A phenylalanine set in a loop of bacterial flavodoxin marks the site, which also takes in neighbouring loops and some helical surface. Facing it is a 90-residue minibinder. Nothing here has been assayed: the structures and all effects on binding are a model's predictions.

Target: MSKIGIFYATGKGDTQKACEYLASKLTAEILPVKDAGSEDFLKFDLLILASPSYGFGELQKDWEAKLETLKNADLSGKKVAILAVGNQERHPDSFCGGTVEFLPCIKKAKLIGATPNDGYKFDHSQSFINGKFIGLAIDTKGDAAYEAKLDKWAKQLKAEL

Starting binder: MEVLLAATTKNYILELRRGIDDGKIYYAVYVFDKEGNMVLVFEFKESEEKLAREVFYTLRDRGVKGLKEFLADKGEDTLLGLAERLEENE

In silico complex, binder last:
């Protein structure tokens, strides 16, 4: 049985709510990343890294403060998936682009859960490479049906474990 | 968004662009395949204009492998991660 952990940063709670929903679909443990250390990252077979991402190259501050800790954790043999929460109307030129900051931190793990764009309108994103986001990107304010994307993604992640 | 530089290489069509996001200037190096499909973009803050130009010229002149060397020498780990993803596309 694969153990799944969701590590989230949040500003006004939208990312936390999305992560709580996702955790219920995956039977995952959930932890605010500000409370996590390297021992916590090592407990799981799949790590889901969740953050708001507004603007260029930036994650929410709680994740920014933990990137070095994540990088130094030995994630060999583990899988990682990335959940980004963005605002396509306010930041169409960098929709969920800050999650690329995770890439140098997870080189020893297998990145899973890449998704195509499904109905969102944006100009570009650093995290959107050759027709796919490096994980799942959702817009909790602009998309009232974002839970449907989480439902589909949970099924995809179970298949890719 | 303003195109500042453009080039065509063996594998890609490249553009360096300048734009405004939330009232702030940014730069981006767009990488298109030869069919015109966007492969990825490298994004840069206003203060990183010099680096944006170096990324454009290095990719133009030395390809993805040269860009990886350049970025590694500069300690640009995030941009290097993107260049590695671009190399996988080749």
């Amino acid at each position: 049985m694969s153990k799944i952990g969701i590590f989230y940063a949040t500003g006004k709670g939208d990312t936390q709510k999305a992560c709580e929903y996702l955790a219920s679909k995956l039977t995952a443990e959930i932890l605010p990343v500000k409370d996590a250390g390297s021992e916590d990252f090592l407990k799981f077979d799949l790590l889901i890294l969740a953050s708001p991402s507004y603007g260029f190259g930036e994650l929410q501050k709680d994740w920014e403060a933990k990137l070095e800790t994540l990088k130094n954790a030995d994630l060999s043999g583990k899988k990682v998936a990335i959940l980004a929460v963005g605002n396509q109307e306010r930041h169409p030129d960098s929709f969920c682009g800050g999650t690329v900051e995770f890439l140098p931190c997870i080189k020893k793990a297998k990145l899973i859960g890449a998704t195509p764009n499904d109905g969102y309108k944006f100009d570009h994103s650093q995290s959107f490479i050759n027709g796919k986001f490096i994980g799942l990107a959702i817009d909790t304010k602009g998309d009232a049906a974002y839970e449907a994307k989480l439902d589909k993604w949970a099924k995809q992640l179970k298949a890719e474990l | 968004m303003e195109v500042l530089l453009a080039a065509t290489t063996k594998n890609y069509i490249l553009e360096l662009r300048r734009g405004i996001d939330d009232g702030k200037i940014y730069y981006a190096v767009y990488v298109f395949d030869k069919e015109g499909n966007m492969v990825l973009v490298f994004e840069f803050k206003e203060s990183e204009e010099k680096l944006a130009r170096e990324v454009f010229y290095t990719l133009r002149d030395r390809g993805v492998k040269g860009l990886k060397e350049f970025l590694a020498d500069k300690g640009e780990d995030t941009l290097l991660g993107l260049a590695e993803r671009l190399e996988e596309n080749e």

Mutated residues, and the numbered strands and helices, belong to the binder; the partners they touch belong to the target.

## Positions 21, 40 and 42

Q: Asp21 in strand 2 touches Phe56 and hydrogen-bonds to His91. In strand 4, Leu40 rests on Ile129 and Phe42 grazes Gln126. What happens with asparagine in place of Asp21, tyrosine in place of Leu40 and isoleucine in place of Phe42?

A: Predicted binding is greatly reduced from the start. No reliable complex emerges, and this design alone cannot separate the causes.

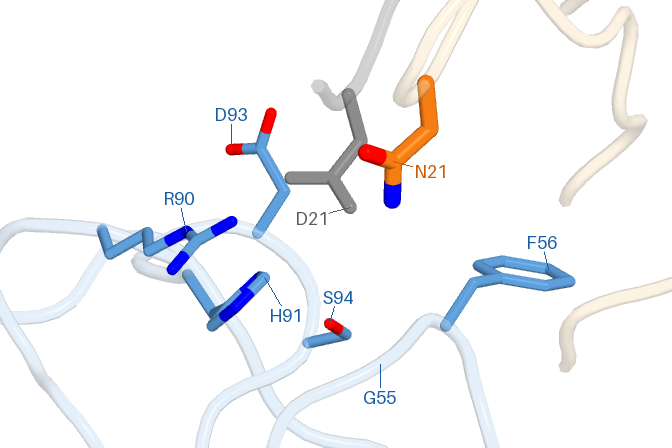
Asparagine (orange) in place of Asp21 (gray), with target Phe56, His91 and Asp93 in blue. Here and below, any dashes link polar atoms that lie close in one sampled model; the text counts only contacts that most of the models share.

## Positions 22, 78 and 82

Q: Loop residue Asp22 pairs with Arg90 and touches His91. In helix 3, Thr78 hydrogen-bonds to Glu101, and Leu82 meets Val100 and Gln126. What about histidine in place of Asp22, phenylalanine in place of Thr78 and valine in place of Leu82?

A: Predicted affinity decreases. His22 bonds to Arg90's backbone, Phe78 reaches Pro104, and Val82 keeps leucine's partners. Losing the salt bridge and several hydrogen bonds may outweigh the added packing.

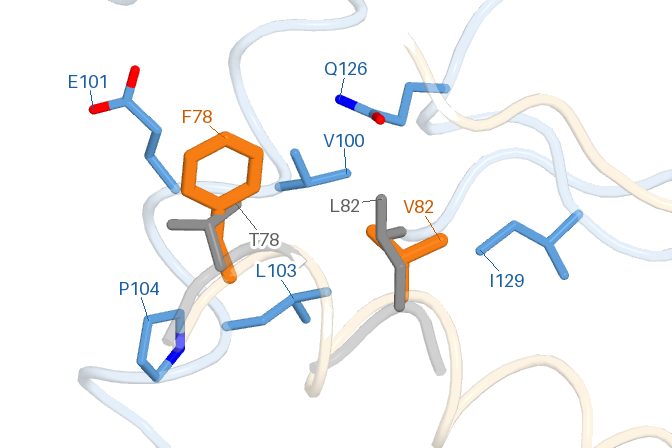
Phenylalanine in place of Thr78 and valine in place of Leu82, with target Val100, Glu101 and Gln126.

## Position 21

Q: Besides touching Phe56 and His91, Asp21 sits near the like charge of target Asp93. What does glycine in place of Asp21 do?

A: Predicted binding is essentially unchanged. Gly21 only brushes Phe56 and Asp93, so relief from repulsion perhaps offsets the lost contacts. The starting design stays.

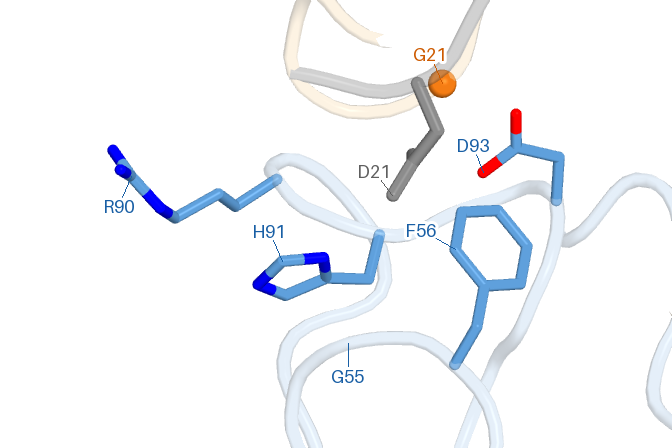
Glycine in place of Asp21, with target Phe56 and Asp93.

## Positions 20, 40 and 84

Q: Ile20 in strand 2 grazes Asp93, Leu40 meets Ile129, and Glu84 in helix 3 pairs with Lys107. How do glutamate in place of Ile20, phenylalanine in place of Leu40 and lysine in place of Glu84 fare?

A: The design comes out far behind in the prediction, with no dependable placement. Both new charges could face like charges on the target, though bulk at position 40 may contribute.

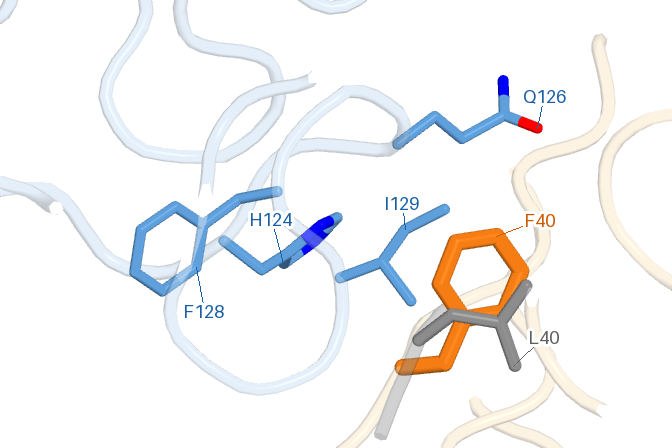
Phenylalanine in place of Leu40, with target Phe128 and Ile129.

## Positions 77, 78 and 84

Q: Along helix 3, Asp77 and Glu84 form salt bridges with Lys71 and Lys107, and Thr78 bonds to Glu101. What follows from valine in place of Asp77, arginine in place of Thr78 and tyrosine in place of Glu84?

A: The predicted effect is strongly negative. The binder finds no settled position, plausibly because these polar pairings all go at once.

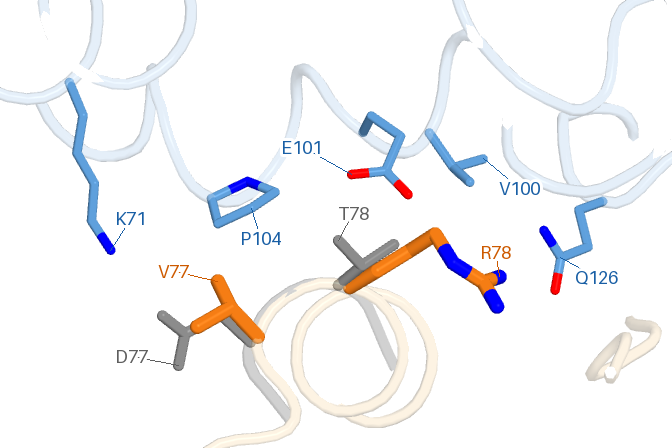
Valine in place of Asp77 and arginine in place of Thr78, overlaid on the earlier pose with target Lys71 and Glu101.

## Position 40

Q: Leu40 lies against Ile129. What does tyrosine in place of Leu40 do by itself?

A: Predicted affinity decreases sharply, leaving no trustworthy complex. The large, polar-tipped ring probably fits poorly here, which could suffice to explain the first design's result.

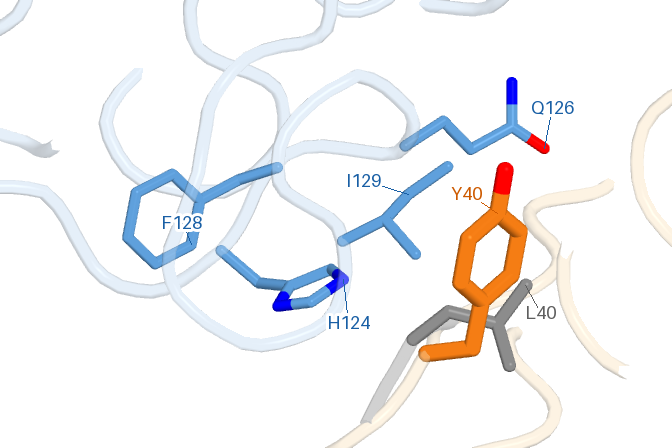
Tyrosine in place of Leu40, overlaid on the earlier pose with target Ile129.

## Position 86

Q: Leu86 in helix 3 has no lasting contact with the target. Does phenylalanine in place of Leu86 matter?

A: It is predicted to boost binding greatly, giving the best design so far. Phe86 packs against Ile129 and Asn130 and makes a backbone hydrogen bond with the latter, while binder Val39 and Asn89 also settle against Asn130. The ring apparently spans a gap that leucine cannot.

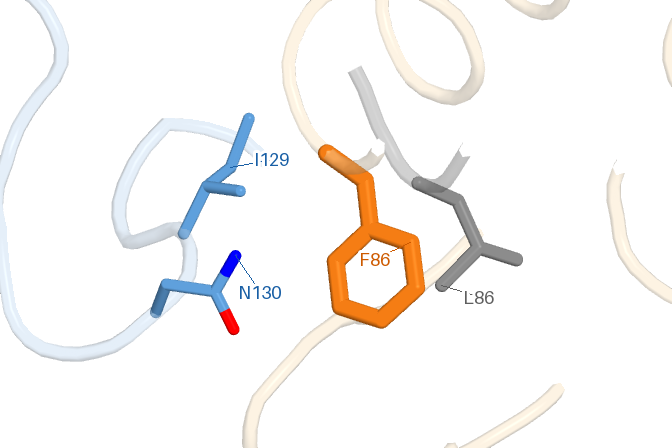
Phenylalanine in place of Leu86, with target Ile129 and Asn130.

## Position 79

Q: With Phe86 carried forward, Leu79 in helix 3 just skims Gln126. What about glycine in place of Leu79?

A: Predicted binding is much reduced, and no clear docking remains. So faint a contact cannot explain this; glycine may weaken the helix or the binder's internal packing.

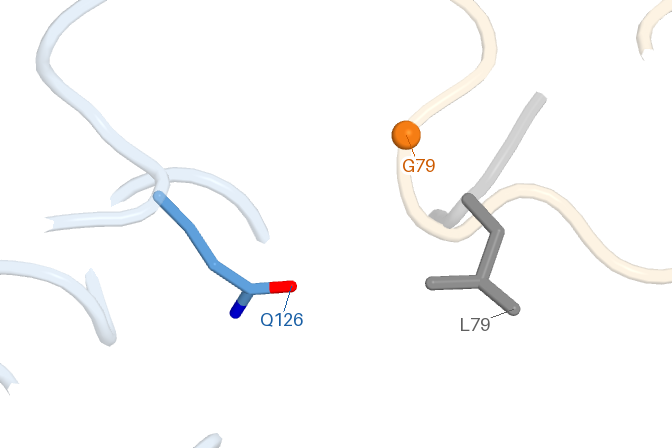
Glycine in place of Leu79, overlaid on the earlier pose with target Gln126.

## Positions 41, 42 and 89

Q: Val41 and Phe42 in strand 4 brush the loop around Gln126, and Asn89 in helix 3 touches Asn130. What comes of histidine in place of Val41, serine in place of Phe42 and glutamine in place of Asn89?

A: The design falls far behind in the prediction and cannot be placed reliably. Exchanging hydrophobic strand residues for polar ones may disturb the fold.

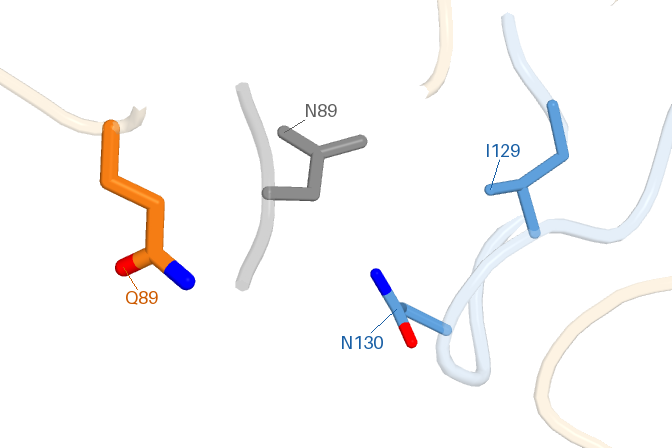
Glutamine in place of Asn89, overlaid on the earlier pose with target Asn130.

## Positions 43 and 79

Q: Glu43 in strand 4 touches Phe56 and Gln126 and hydrogen-bonds to Ser94, while Leu79 skims Gln126. How about arginine in place of Glu43 and serine in place of Leu79?

A: Predicted affinity decreases steeply, without a convincing complex. Given the glycine result, losing Leu79 is a plausible cause, though arginine may also crowd the interface.

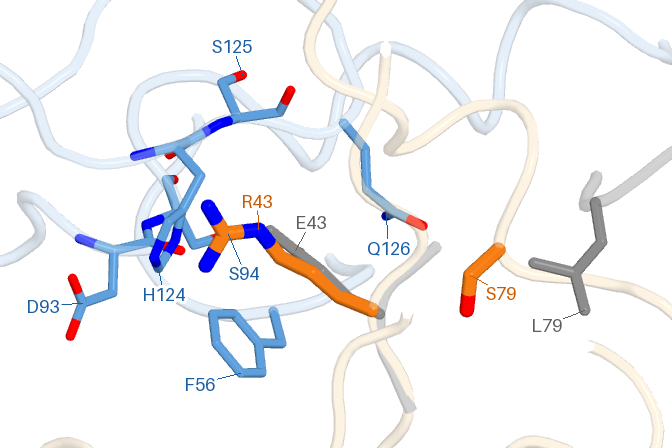
Arginine in place of Glu43 and serine in place of Leu79, overlaid on the earlier pose with target Phe56, Ser94 and Gln126.

## Position 78

Q: Thr78 touches Val100 and hydrogen-bonds to Glu101. What does phenylalanine in place of Thr78 do alone?

A: It is predicted to diminish binding greatly. Phe78 meets Val100 and Pro104 but loses Glu101, suggesting that a small polar side chain suits the spot beside this acid.

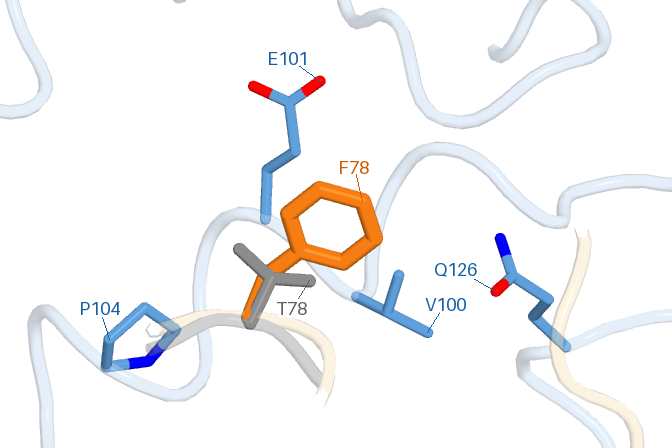
Phenylalanine in place of Thr78, with target Val100, Glu101 and Pro104.

## Positions 43, 80 and 84

Q: Glu43 bonds to Ser94, while in helix 3 Leu80 grazes Lys107 and Glu84 pairs with it. What happens with leucine in place of Glu43, phenylalanine in place of Leu80 and leucine in place of Glu84?

A: Predicted binding is about unchanged, and none is kept. Leu43 touches Phe56, His124 and Gln126 and retains the backbone bond to Gln126; Phe80 and Leu84 make no persistent contact. Either the lost polar contacts matter little or new packing compensates.

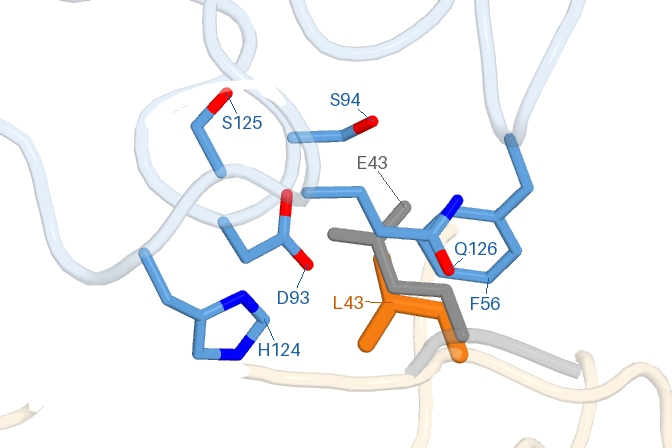
Leucine in place of Glu43, with target Phe56, His124 and Gln126.

## Positions 39, 40 and 89

Q: Val39 in strand 4 pairs backbone to backbone with Asn130, Leu40 touches Ile129, and Asn89 touches Asn130. What of leucine in place of Val39, phenylalanine in place of Leu40 and isoleucine in place of Asn89?

A: The predicted effect is negative. Leu39 keeps the backbone bond, and Phe40 and Ile89 both meet Ile129, but binder Phe86 loses its hold on Asn130. Added bulk may be displacing it.

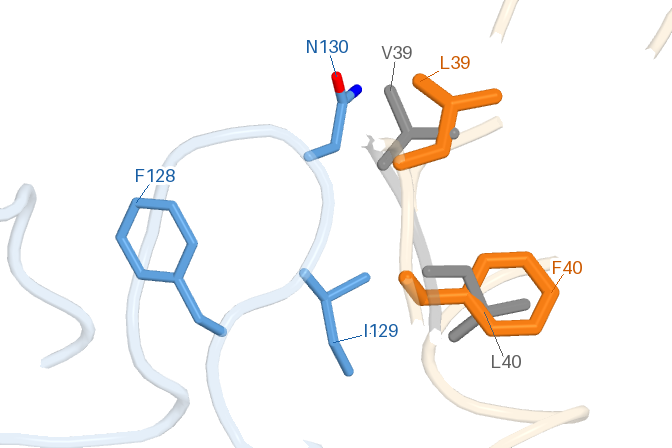
Leucine in place of Val39 and phenylalanine in place of Leu40, with target Ile129 and Asn130.

## Positions 82 and 85

Q: In helix 3, Leu82 touches Val100 and Gln126, and Arg85 lies against Leu111 and Ile129. How do methionine in place of Leu82 and tyrosine in place of Arg85 fare?

A: Predicted affinity increases, and both join the best design so far. Met82 keeps the same partners, while Tyr85 adds Leu103 and Ile134. A ring probably suits this hydrophobic patch better than a charge does, although neither mutation is tested alone.

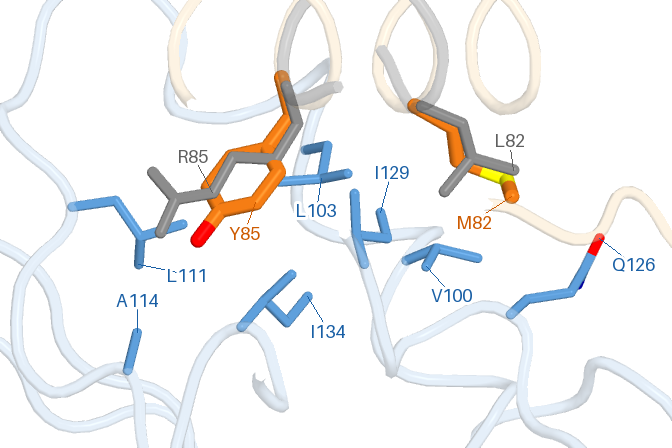
Methionine in place of Leu82 and tyrosine in place of Arg85, with target Val100, Leu103, Leu111 and Ile134.

## Positions 43, 82 and 89

Q: Glu43 now hydrogen-bonds to Ser94 and His124, Met82 touches Val100 and Gln126, and Asn89 has a backbone bond with Asn130. What follows from serine in place of Glu43, tyrosine in place of Met82 and serine in place of Asn89?

A: Predicted binding is greatly reduced. Ser43 and Tyr82 bond to Gln126, and Ser89 to Asn130, but Ser43 reaches neither Ser94 nor His124. Serine may be too short there, or tyrosine too bulky at 82.

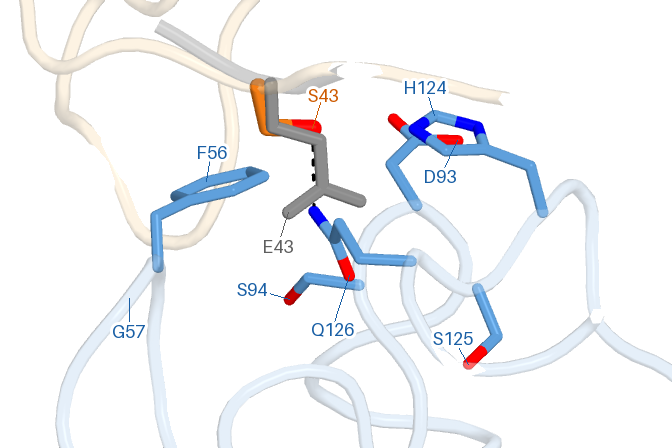
Serine in place of Glu43, with target Ser94, His124 and Gln126.

## Positions 21, 22 and 30

Q: Asp21 and Asp22 now only brush the region of Arg90 and His91, and Tyr30 in strand 3 hydrogen-bonds to His124. What about lysine in place of Asp21, leucine in place of Asp22 and phenylalanine in place of Tyr30?

A: This design comes out ahead in the prediction and is kept. Lys21 lies against Phe56 and Asp93 and bonds to the backbones of Gly55 and Asp93. Leu22 covers Gly55, Phe56 and His91, and Phe30 still touches His124. A positive charge near Asp93 and nonpolar cover for Phe56 likely help, though their shares are unknown.

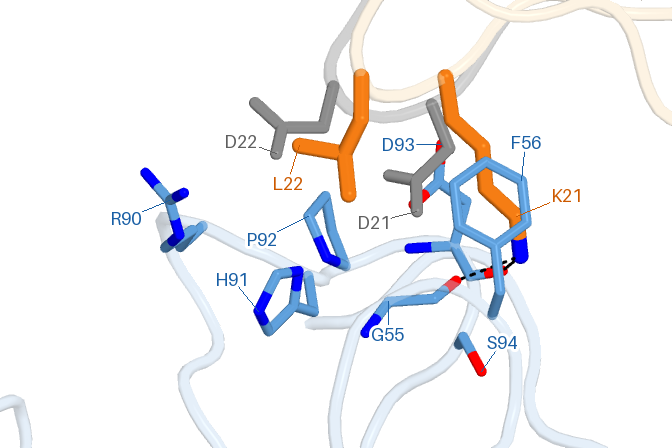
Lysine in place of Asp21 and leucine in place of Asp22, with target Gly55, Phe56, His91 and Asp93.

## What this target wants

The best design overall carries Lys21, Leu22, Phe30, Met82, Tyr85 and Phe86. Its predicted binding is greatly improved over the start, and its interface is confidently modelled.

Final binder: MEVLLAATTKNYILELRRGIKLGKIYYAVFVFDKEGNMVLVFEFKESEEKLAREVFYTLRDRGVKGLKEFLADKGEDTLLGMAEYFEENE

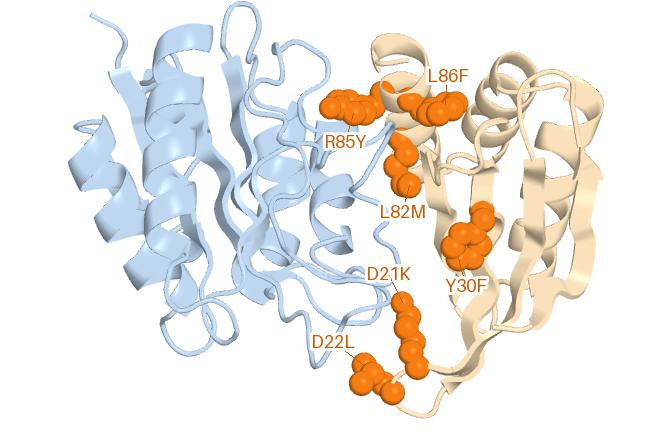
The final complex, with the target pale blue, the binder pale orange and the mutated side chains as orange spheres.

The predictions favor aromatic side chains on helix 3 around target Ile129, most clearly phenylalanine at binder position 86. With support only from combined mutations, they also favor tyrosine at 85 alongside methionine at 82, and lysine at 21 with leucine at 22 around target Phe56 and Asp93.

They favor keeping the binder's small polar Thr78, its aliphatic Leu40 and Leu79, and a glutamate or leucine at 43, with strand 4 holding its backbone bonds to target Gln126 and Asn130. They disfavor aromatic rings at 40 and 78 and glycine at 79. Less certainly, they also disfavor polar residues at 41 and 42, and stripping helix 3 of its polar pairings all together.